**Client:** The target is the DNA mismatch repair protein MutT from Lactobacillales.

Target sequence: MASKKLRYTNPSAGILILTRKLGGQKQVLLQHRGQTEMLANKWDCISGHVEAQETVRQAMVREVYEELGILIQADDLEFVGLTHLRLDDETTYYNIYLTTDRFVGTPHIMETDKHDDLKWVNLTDLPTMADEIVQNRYEAIQHLGQPPFYSEEGFV

Starting minibinder: MKRRDRRLWAELELGGGIIRVYIDDDGIAYVVLDKKVDEKTRERLAKSVANDPRAKLIDEDELD

Modelled complex:
């Protein structure tokens, strides 16, 4: 059935806060952004665009495998929050934050054109590097265990 | 190899085939690749799983 009207659309991305418990410490996985035009040399979370014909949870399963070489299960992903983000004059996003502590495999950077390192960081140590983490990722991590958030960023 | 009670945790379509992950009572994951899974995917998972001390990679035709 053909649409009678064109609707304004935004891309959507999933952002994964992947955690584990090691030695009694809850840790989050961060990946280091390499030299790029924006946000270079900051720590980030794994993320990726939602493609046609998939849910955001399915996109995370695919992206996590493609980027980190690990397996996760869509039904394990829990909603953390959503940010309506204006990235630039012509680009806005719905960024959907999800979390899980269940995965199989050892995360490693599969292809390195944008990210050059991975690190597990104790949540208790995260404040000591807050200015080294992409700000909205840091804020989302601080929301773990709380009611899901909604925010608007980059709109004037 | 002894049989263990294993529960299906995930069934994923990757690399042209089905990957099934079972978890036993000790929390060990068994990543089982069917014959249709392509070689690139097998190599990627072999690296990832080999470095995970709580997981094992199994070809489907090698199950006891």

**Consultant:** Every structure and outcome here reflects a computed view of the interface, not a laboratory measurement.

**Client:** What happens with isoleucine in place of the binder's Leu12 and asparagine in place of its Asp52?

**Consultant:** Leu12 rests against target Leu71, while Asp52 hydrogen-bonds to the backbone of target Gly105 and, through its own backbone, to Thr106. The pair is predicted to destabilize the complex greatly, leaving no reliable binding arrangement. Asparagine may accept the Gly105 bond less well than a charged carboxylate, though either mutation could be responsible.

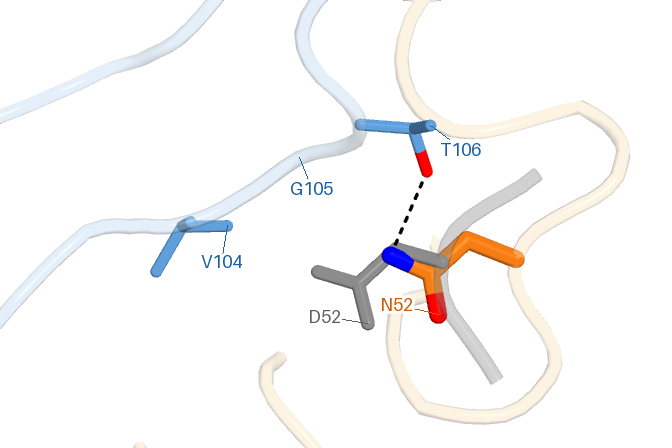
Asparagine (orange) in place of binder Asp52 (gray), with target Val104, Gly105 and Thr106 (blue). In every panel, a dashed line is a polar contact in that particular model; the text counts only contacts that most of the models share.

**Client:** And leucine in place of Ile19, with glutamine in place of Ser48?

**Consultant:** Ile19 grazes target Leu71; Ser48, on the binder's helix, hydrogen-bonds to the backbone of target Gly69 and Thr106. Severe destabilization is predicted, and the binder's placement becomes uncertain. Glutamine is plausibly too long to reproduce serine's close-range bonds.

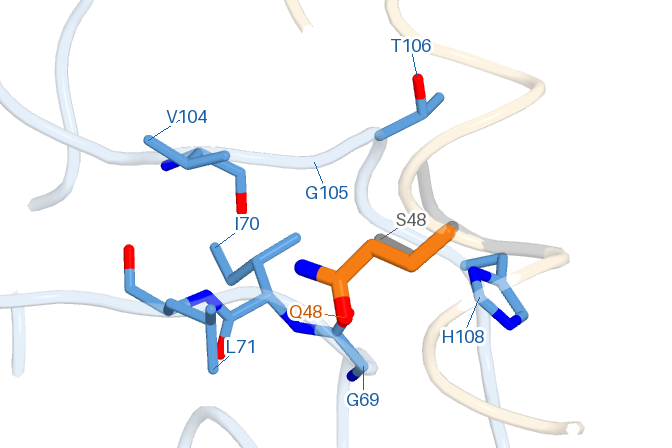
Glutamine in place of Ser48, overlaid on the earlier design's pose beside target Gly69 and Thr106.

**Client:** What if leucine in place of Ile19 comes with tryptophan in place of Thr41?

**Consultant:** Both original residues make only light contact, Ile19 with target Leu71 and the helix's Thr41 with target Tyr65. This variant is predicted to destabilize the complex sharply, with no dependable pose. The bulky indole might crowd Tyr65, but Leu19 appears in both setbacks and remains a suspect.

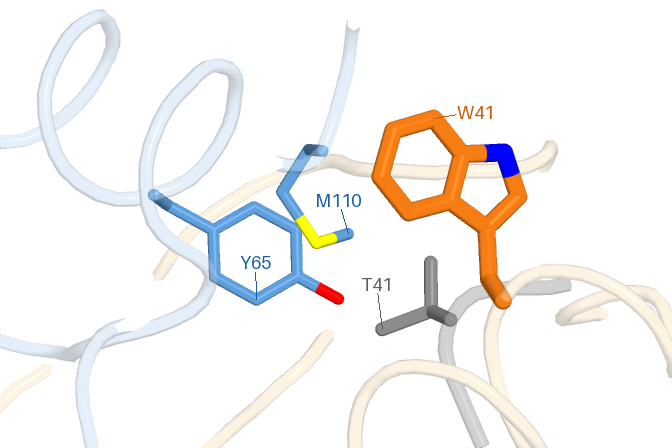
Tryptophan in place of Thr41, near target Tyr65 and Met110.

**Client:** How about phenylalanine in place of Trp9 and isoleucine in place of Leu45?

**Consultant:** Trp9, on the first strand, lies against target Ile72, Gln73, Arg102, Phe103 and Val104, hydrogen-bonding to Asp76 and, by its backbone, to Gln73. Leu45, on the helix, meets target Tyr65 and Leu71. The prediction is a much less stable complex with no clear docking. Phenylalanine lacks the indole NH that can bond to Asp76, and isoleucine branches nearer the backbone; either difference could spoil the fit.

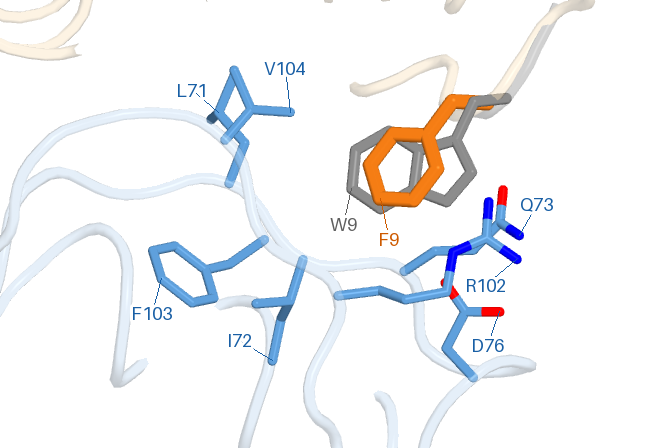
Phenylalanine in place of Trp9, among target Ile72, Gln73, Asp76 and Phe103.

**Client:** What about tyrosine in place of Trp9, plus asparagine in place of Asp52?

**Consultant:** Trp9 bonds to target Asp76, and Asp52 to the target loop at Gly105 and Thr106. Together the mutations are predicted to destabilize the complex heavily, and no trustworthy contacts emerge. Tyrosine can donate a hydrogen bond, but perhaps from an unsuitable position, and Asn52 may contribute too.

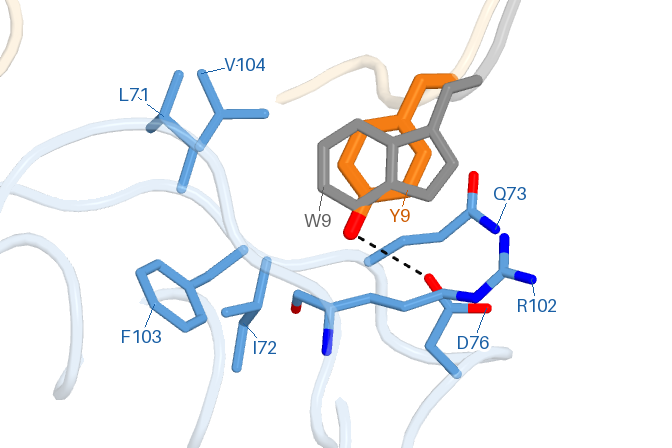
Tyrosine in place of Trp9, with target Gln73, Asp76 and Arg102.

**Client:** Suppose the binder has lysine in place of Val31 and leucine in place of Ser48.

**Consultant:** Val31, on the third strand, touches target Leu71, and Ser48 bonds to target Gly69 and Thr106. A large loss of stability is predicted, without a settled pose. Lysine probably brings charge onto a hydrophobic patch, while leucine has no hydroxyl to offer the target backbone.

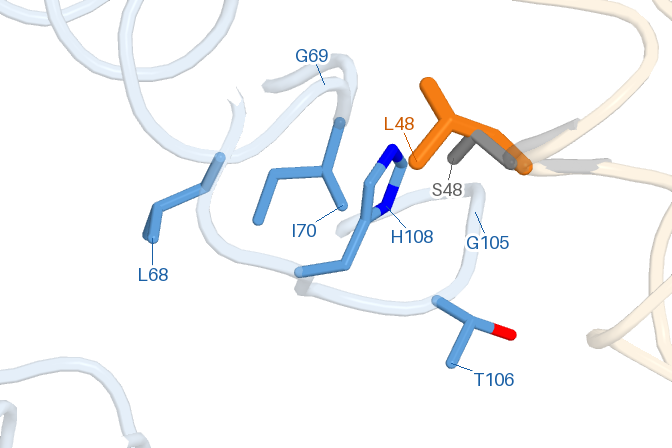
Leucine in place of Ser48, superimposed on the earlier design's pose near target Gly69 and Thr106.

**Client:** And isoleucine in place of Arg44, with lysine in place of Ser48?

**Consultant:** Arg44 lies along target Tyr65 and Met110, one helical turn from Ser48 and its bonds to the target backbone. This combination is predicted to destabilize the complex greatly, leaving its geometry unresolved. A long side chain again replaces serine, which suggests limited room there, although Ile44 could add to the damage.

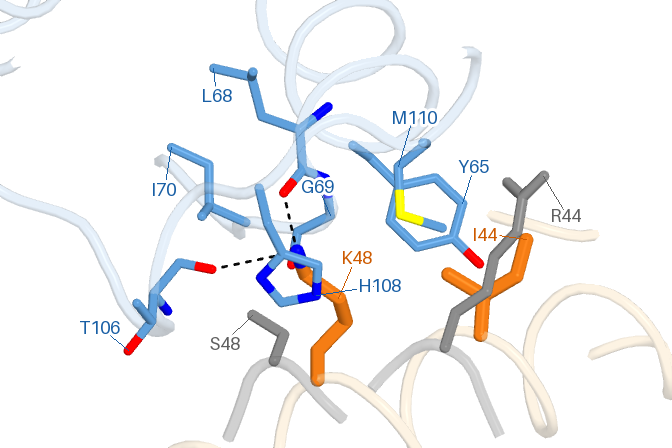
Lysine in place of Ser48 and isoleucine in place of Arg44, with target Tyr65, Gly69, Thr106 and Met110.

**Client:** What comes of serine in place of Trp9 and phenylalanine in place of Val31?

**Consultant:** Trp9 spans the target segments around Gln73 and Phe103, and Val31 meets target Leu71. The complex is predicted to be far less stable, with no convincing placement of the binder. Serine presumably gives up most of the indole's packing, and phenylalanine may be too large for valine's space.

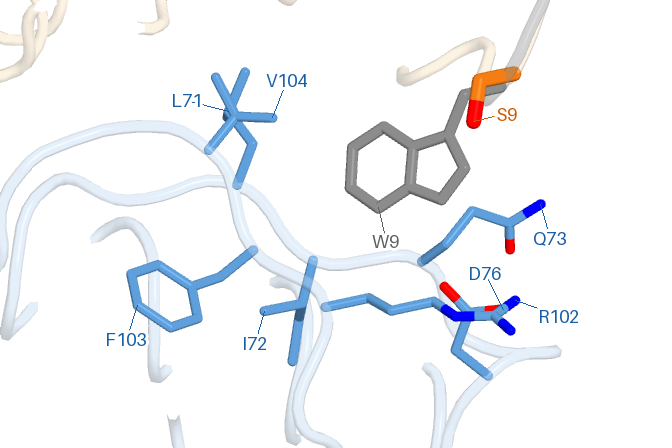
Serine in place of Trp9, laid over the earlier design's pose beside target Gln73, Asp76 and Phe103.

**Client:** How does the binder fare with serine in place of Ala10 and isoleucine in place of Ala29?

**Consultant:** These strand alanines touch target Gln73 and Val104, respectively. The variant is predicted to destabilize the complex, so the starting sequence remains the working design. Ile29 still meets Val104, and binder Arg54 gains a hydrogen bond to the backbone of target Phe103. However, Ser10 only skims Gln73 and binder Leu12 leaves target Leu71; the lost packing may outweigh the new bond.

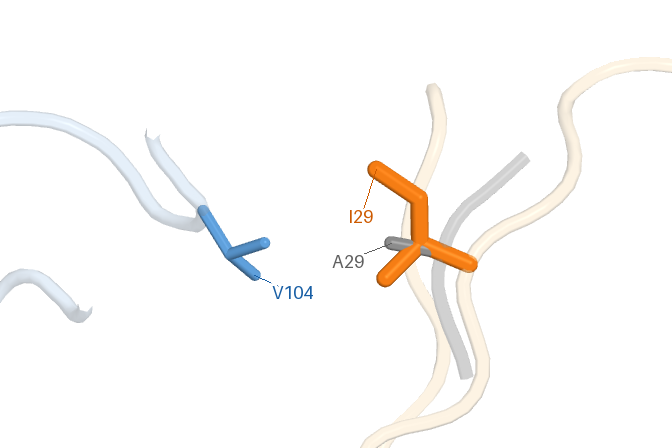
Isoleucine in place of Ala29, beside target Val104.

**Client:** What of phenylalanine in place of Trp9 together with isoleucine in place of Leu12?

**Consultant:** Trp9 supplies broad packing and the bond to target Asp76, while Leu12 covers target Leu71. Strong destabilization is predicted, with no credible pose. Both mutations look conservative, but similar chemistry need not preserve shape or hydrogen bonds. Their separate effects remain unknown.

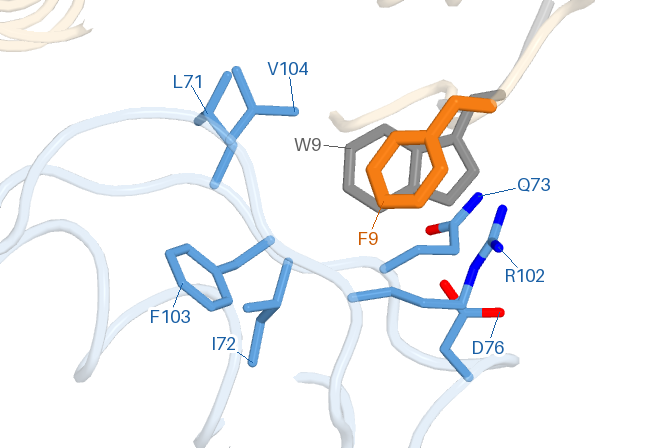
Phenylalanine in place of Trp9, with target Leu71, Asp76 and Val104.

**Client:** And tyrosine in place of Ile23, with threonine in place of Arg44?

**Consultant:** Ile23, on the second strand, has no consistent target contact; Arg44 leans on target Tyr65 and Met110. This pair is predicted to stabilize the complex, and the variant becomes the working design. Thr44 keeps both contacts, Tyr23 brushes target Arg102, Phe103 and Val104, and binder Lys47 now meets target His108. The wider contact surface may explain the gain, which cannot be assigned to either mutation alone.

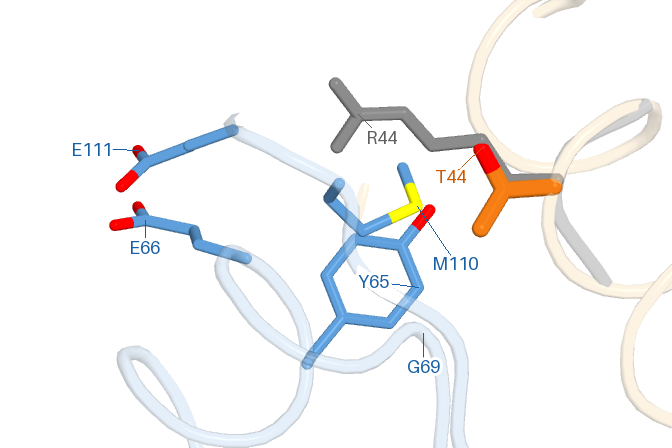
Threonine in place of Arg44, near target Tyr65, Glu66 and Met110.

**Client:** From there, what about leucine in place of Trp9 and valine in place of Thr44?

**Consultant:** Trp9 still bridges the target segments around Gln73 and Phe103, and Thr44 touches target Tyr65 and Met110. The mutations are predicted to destabilize the complex markedly. Val44 retains those partners and binder Ser48 adds a backbone bond to target Thr106, but Leu9 reaches only Gln73. Losing tryptophan's packing and hydrogen bonds is the likelier cause.

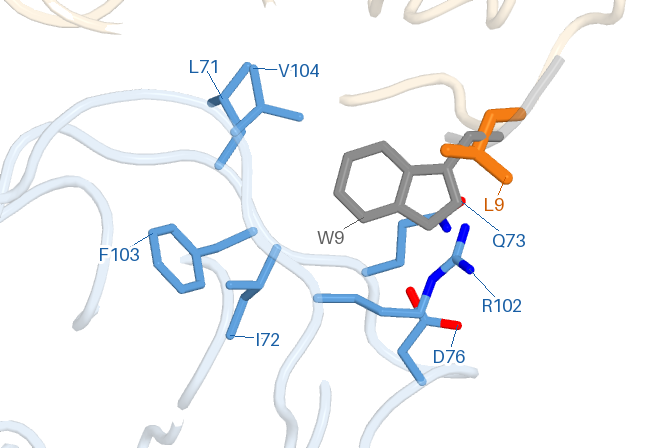
Leucine in place of Trp9, among target Gln73, Asp76 and Phe103.

**Client:** What follows from isoleucine in place of Asp52 and serine in place of Ala55?

**Consultant:** Asp52, in a binder loop, bonds to target Gly105 and Thr106; Ala55, on the fourth strand, just reaches target Val104. Predicted stability falls steeply, and the binder has no well-defined position. Isoleucine's side chain cannot hydrogen-bond, so it probably forfeits the link to Gly105, though Ser55 may also matter.

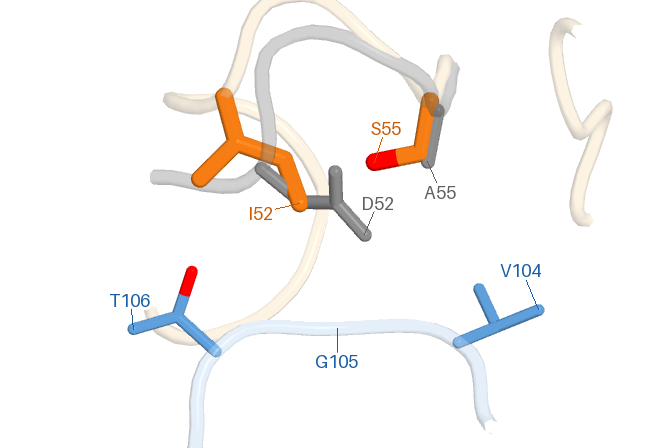
Isoleucine in place of Asp52 and serine in place of Ala55, with target Val104, Gly105 and Thr106.

**Client:** How about phenylalanine in place of Val21 and methionine in place of Thr41?

**Consultant:** Val21, on the second strand, lightly touches target Leu71 and Val104, as Thr41 does target Tyr65. This variant is predicted to destabilize the complex greatly. Phe21 presses against target Leu71, Gln73 and Val104, Met41 against Tyr65, and other contacts form as well. Yet binder Trp9 loses target Ile72 and its hydrogen bonds to Gln73 and Asp76. The added bulk seems to unseat tryptophan, costing more than the new packing returns.

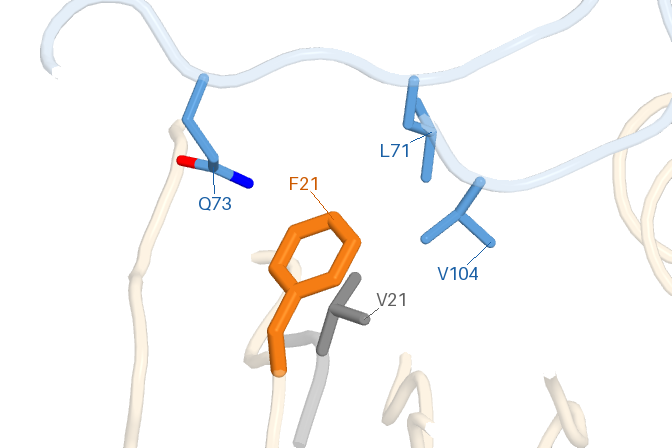
Phenylalanine in place of Val21, beside target Leu71, Gln73 and Val104.

**Client:** And valine in place of Leu45, with methionine in place of Ala55?

**Consultant:** Leu45 sits against target Tyr65 and Leu71, and Ala55 grazes target Val104. Here the prediction is severe destabilization, with contacts too uncertain to read. Valine may fall short of the hydrophobic patch and suits a helix less well, while methionine could crowd Val104.

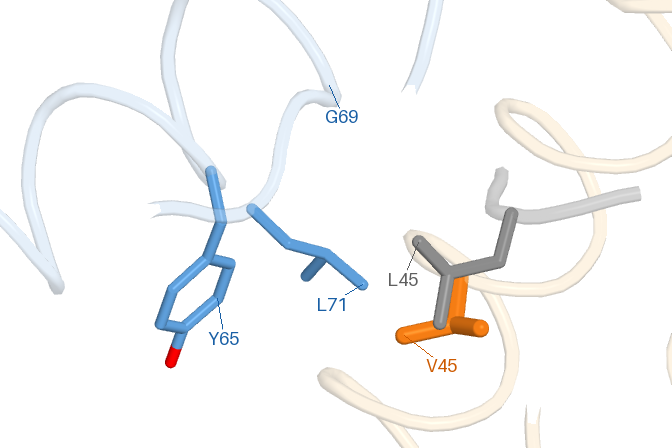
Valine in place of Leu45, near target Tyr65, Gly69 and Leu71.

**Client:** What happens with leucine in place of Ala10 and aspartate in place of Glu62?

**Consultant:** Ala10 touches target Gln73, whereas Glu62, in a loop, has no lasting target contact. These mutations are predicted to stabilize the complex, and both join the working design. Leu10 reaches target Leu71 as well as Gln73. Binder Leu12 shifts from Leu71 to target Val61, and binder Val31 also leaves Leu71. Since Asp62 stays off the interface, repacking around Leu10 is the likelier explanation, though no variant isolates it.

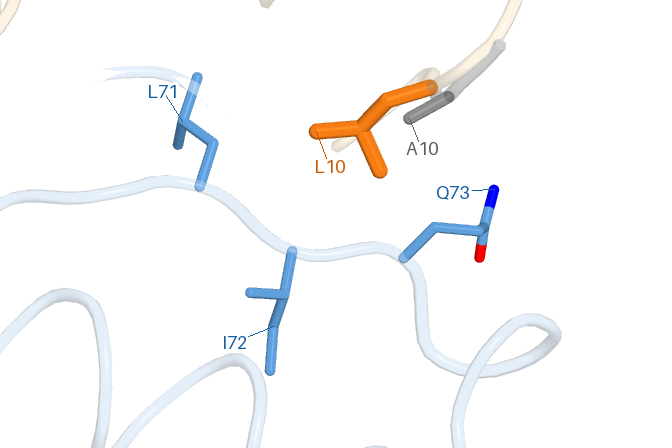
Leucine in place of Ala10, with target Leu71, Ile72 and Gln73.

**Client:** And valine in place of Met1, with histidine in place of Lys47?

**Consultant:** Met1 makes no regular contact, and Lys47 rests on target His108. The predicted stability of the complex is essentially unchanged, so neither mutation is kept. Val1 remains off the interface and His47 still meets His108, suggesting that either side chain can supply this contact.

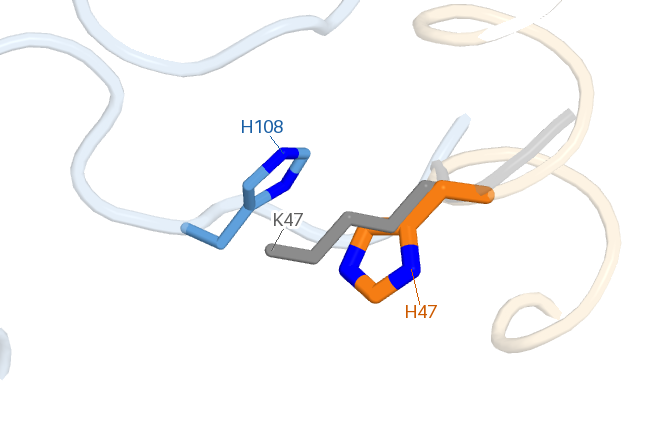
Histidine in place of Lys47, beside target His108.

**Client:** Which design comes out best overall?

**Consultant:** The working design, with leucine in place of Ala10, tyrosine in place of Ile23, threonine in place of Arg44 and aspartate in place of Glu62. It is predicted to form a far more stable complex than the starting binder, with a confidently modelled interface.

Its sequence: MKRRDRRLWLELELGGGIIRVYYDDDGIAYVVLDKKVDEKTRETLAKSVANDPRAKLIDEDDLD

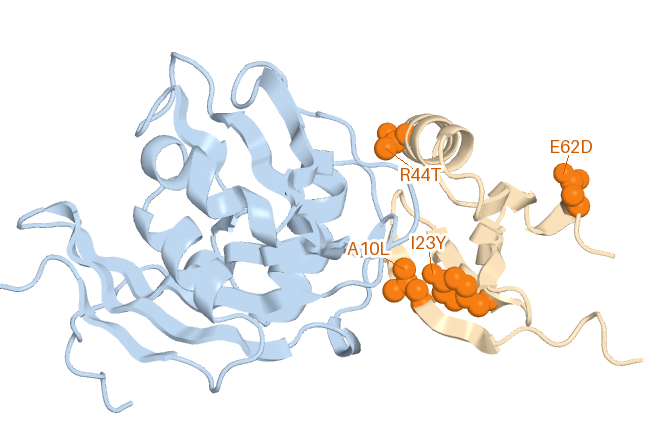
The whole final complex, with the target pale blue, the binder pale orange and side chains that differ from the start as orange spheres.

**Client:** So what does this target want from a binder?

**Consultant:** The predictions favor tryptophan at binder position 9, packing broadly and bonding to target Asp76. They also favor a small hydroxyl at 48 and a carboxylate at 52 to engage the backbone of the target's loops at Gly69, Gly105 and Thr106. Binder leucines at 10, 12, 14 and 45 cover target Val61, Tyr65 and Leu71, while binder Ala29 meets target Val104. Threonine at 44 is favored alongside tyrosine at 23, and position 47 accepts lysine or histidine.

Because the mutations come in pairs, these individual preferences are inferences. Still, the predictions argue against replacing binder Trp9 or Asp52 even conservatively, enlarging Ser48, putting a beta-branched residue at 45, or adding bulk that gains contacts at the expense of tryptophan's hydrogen bonds.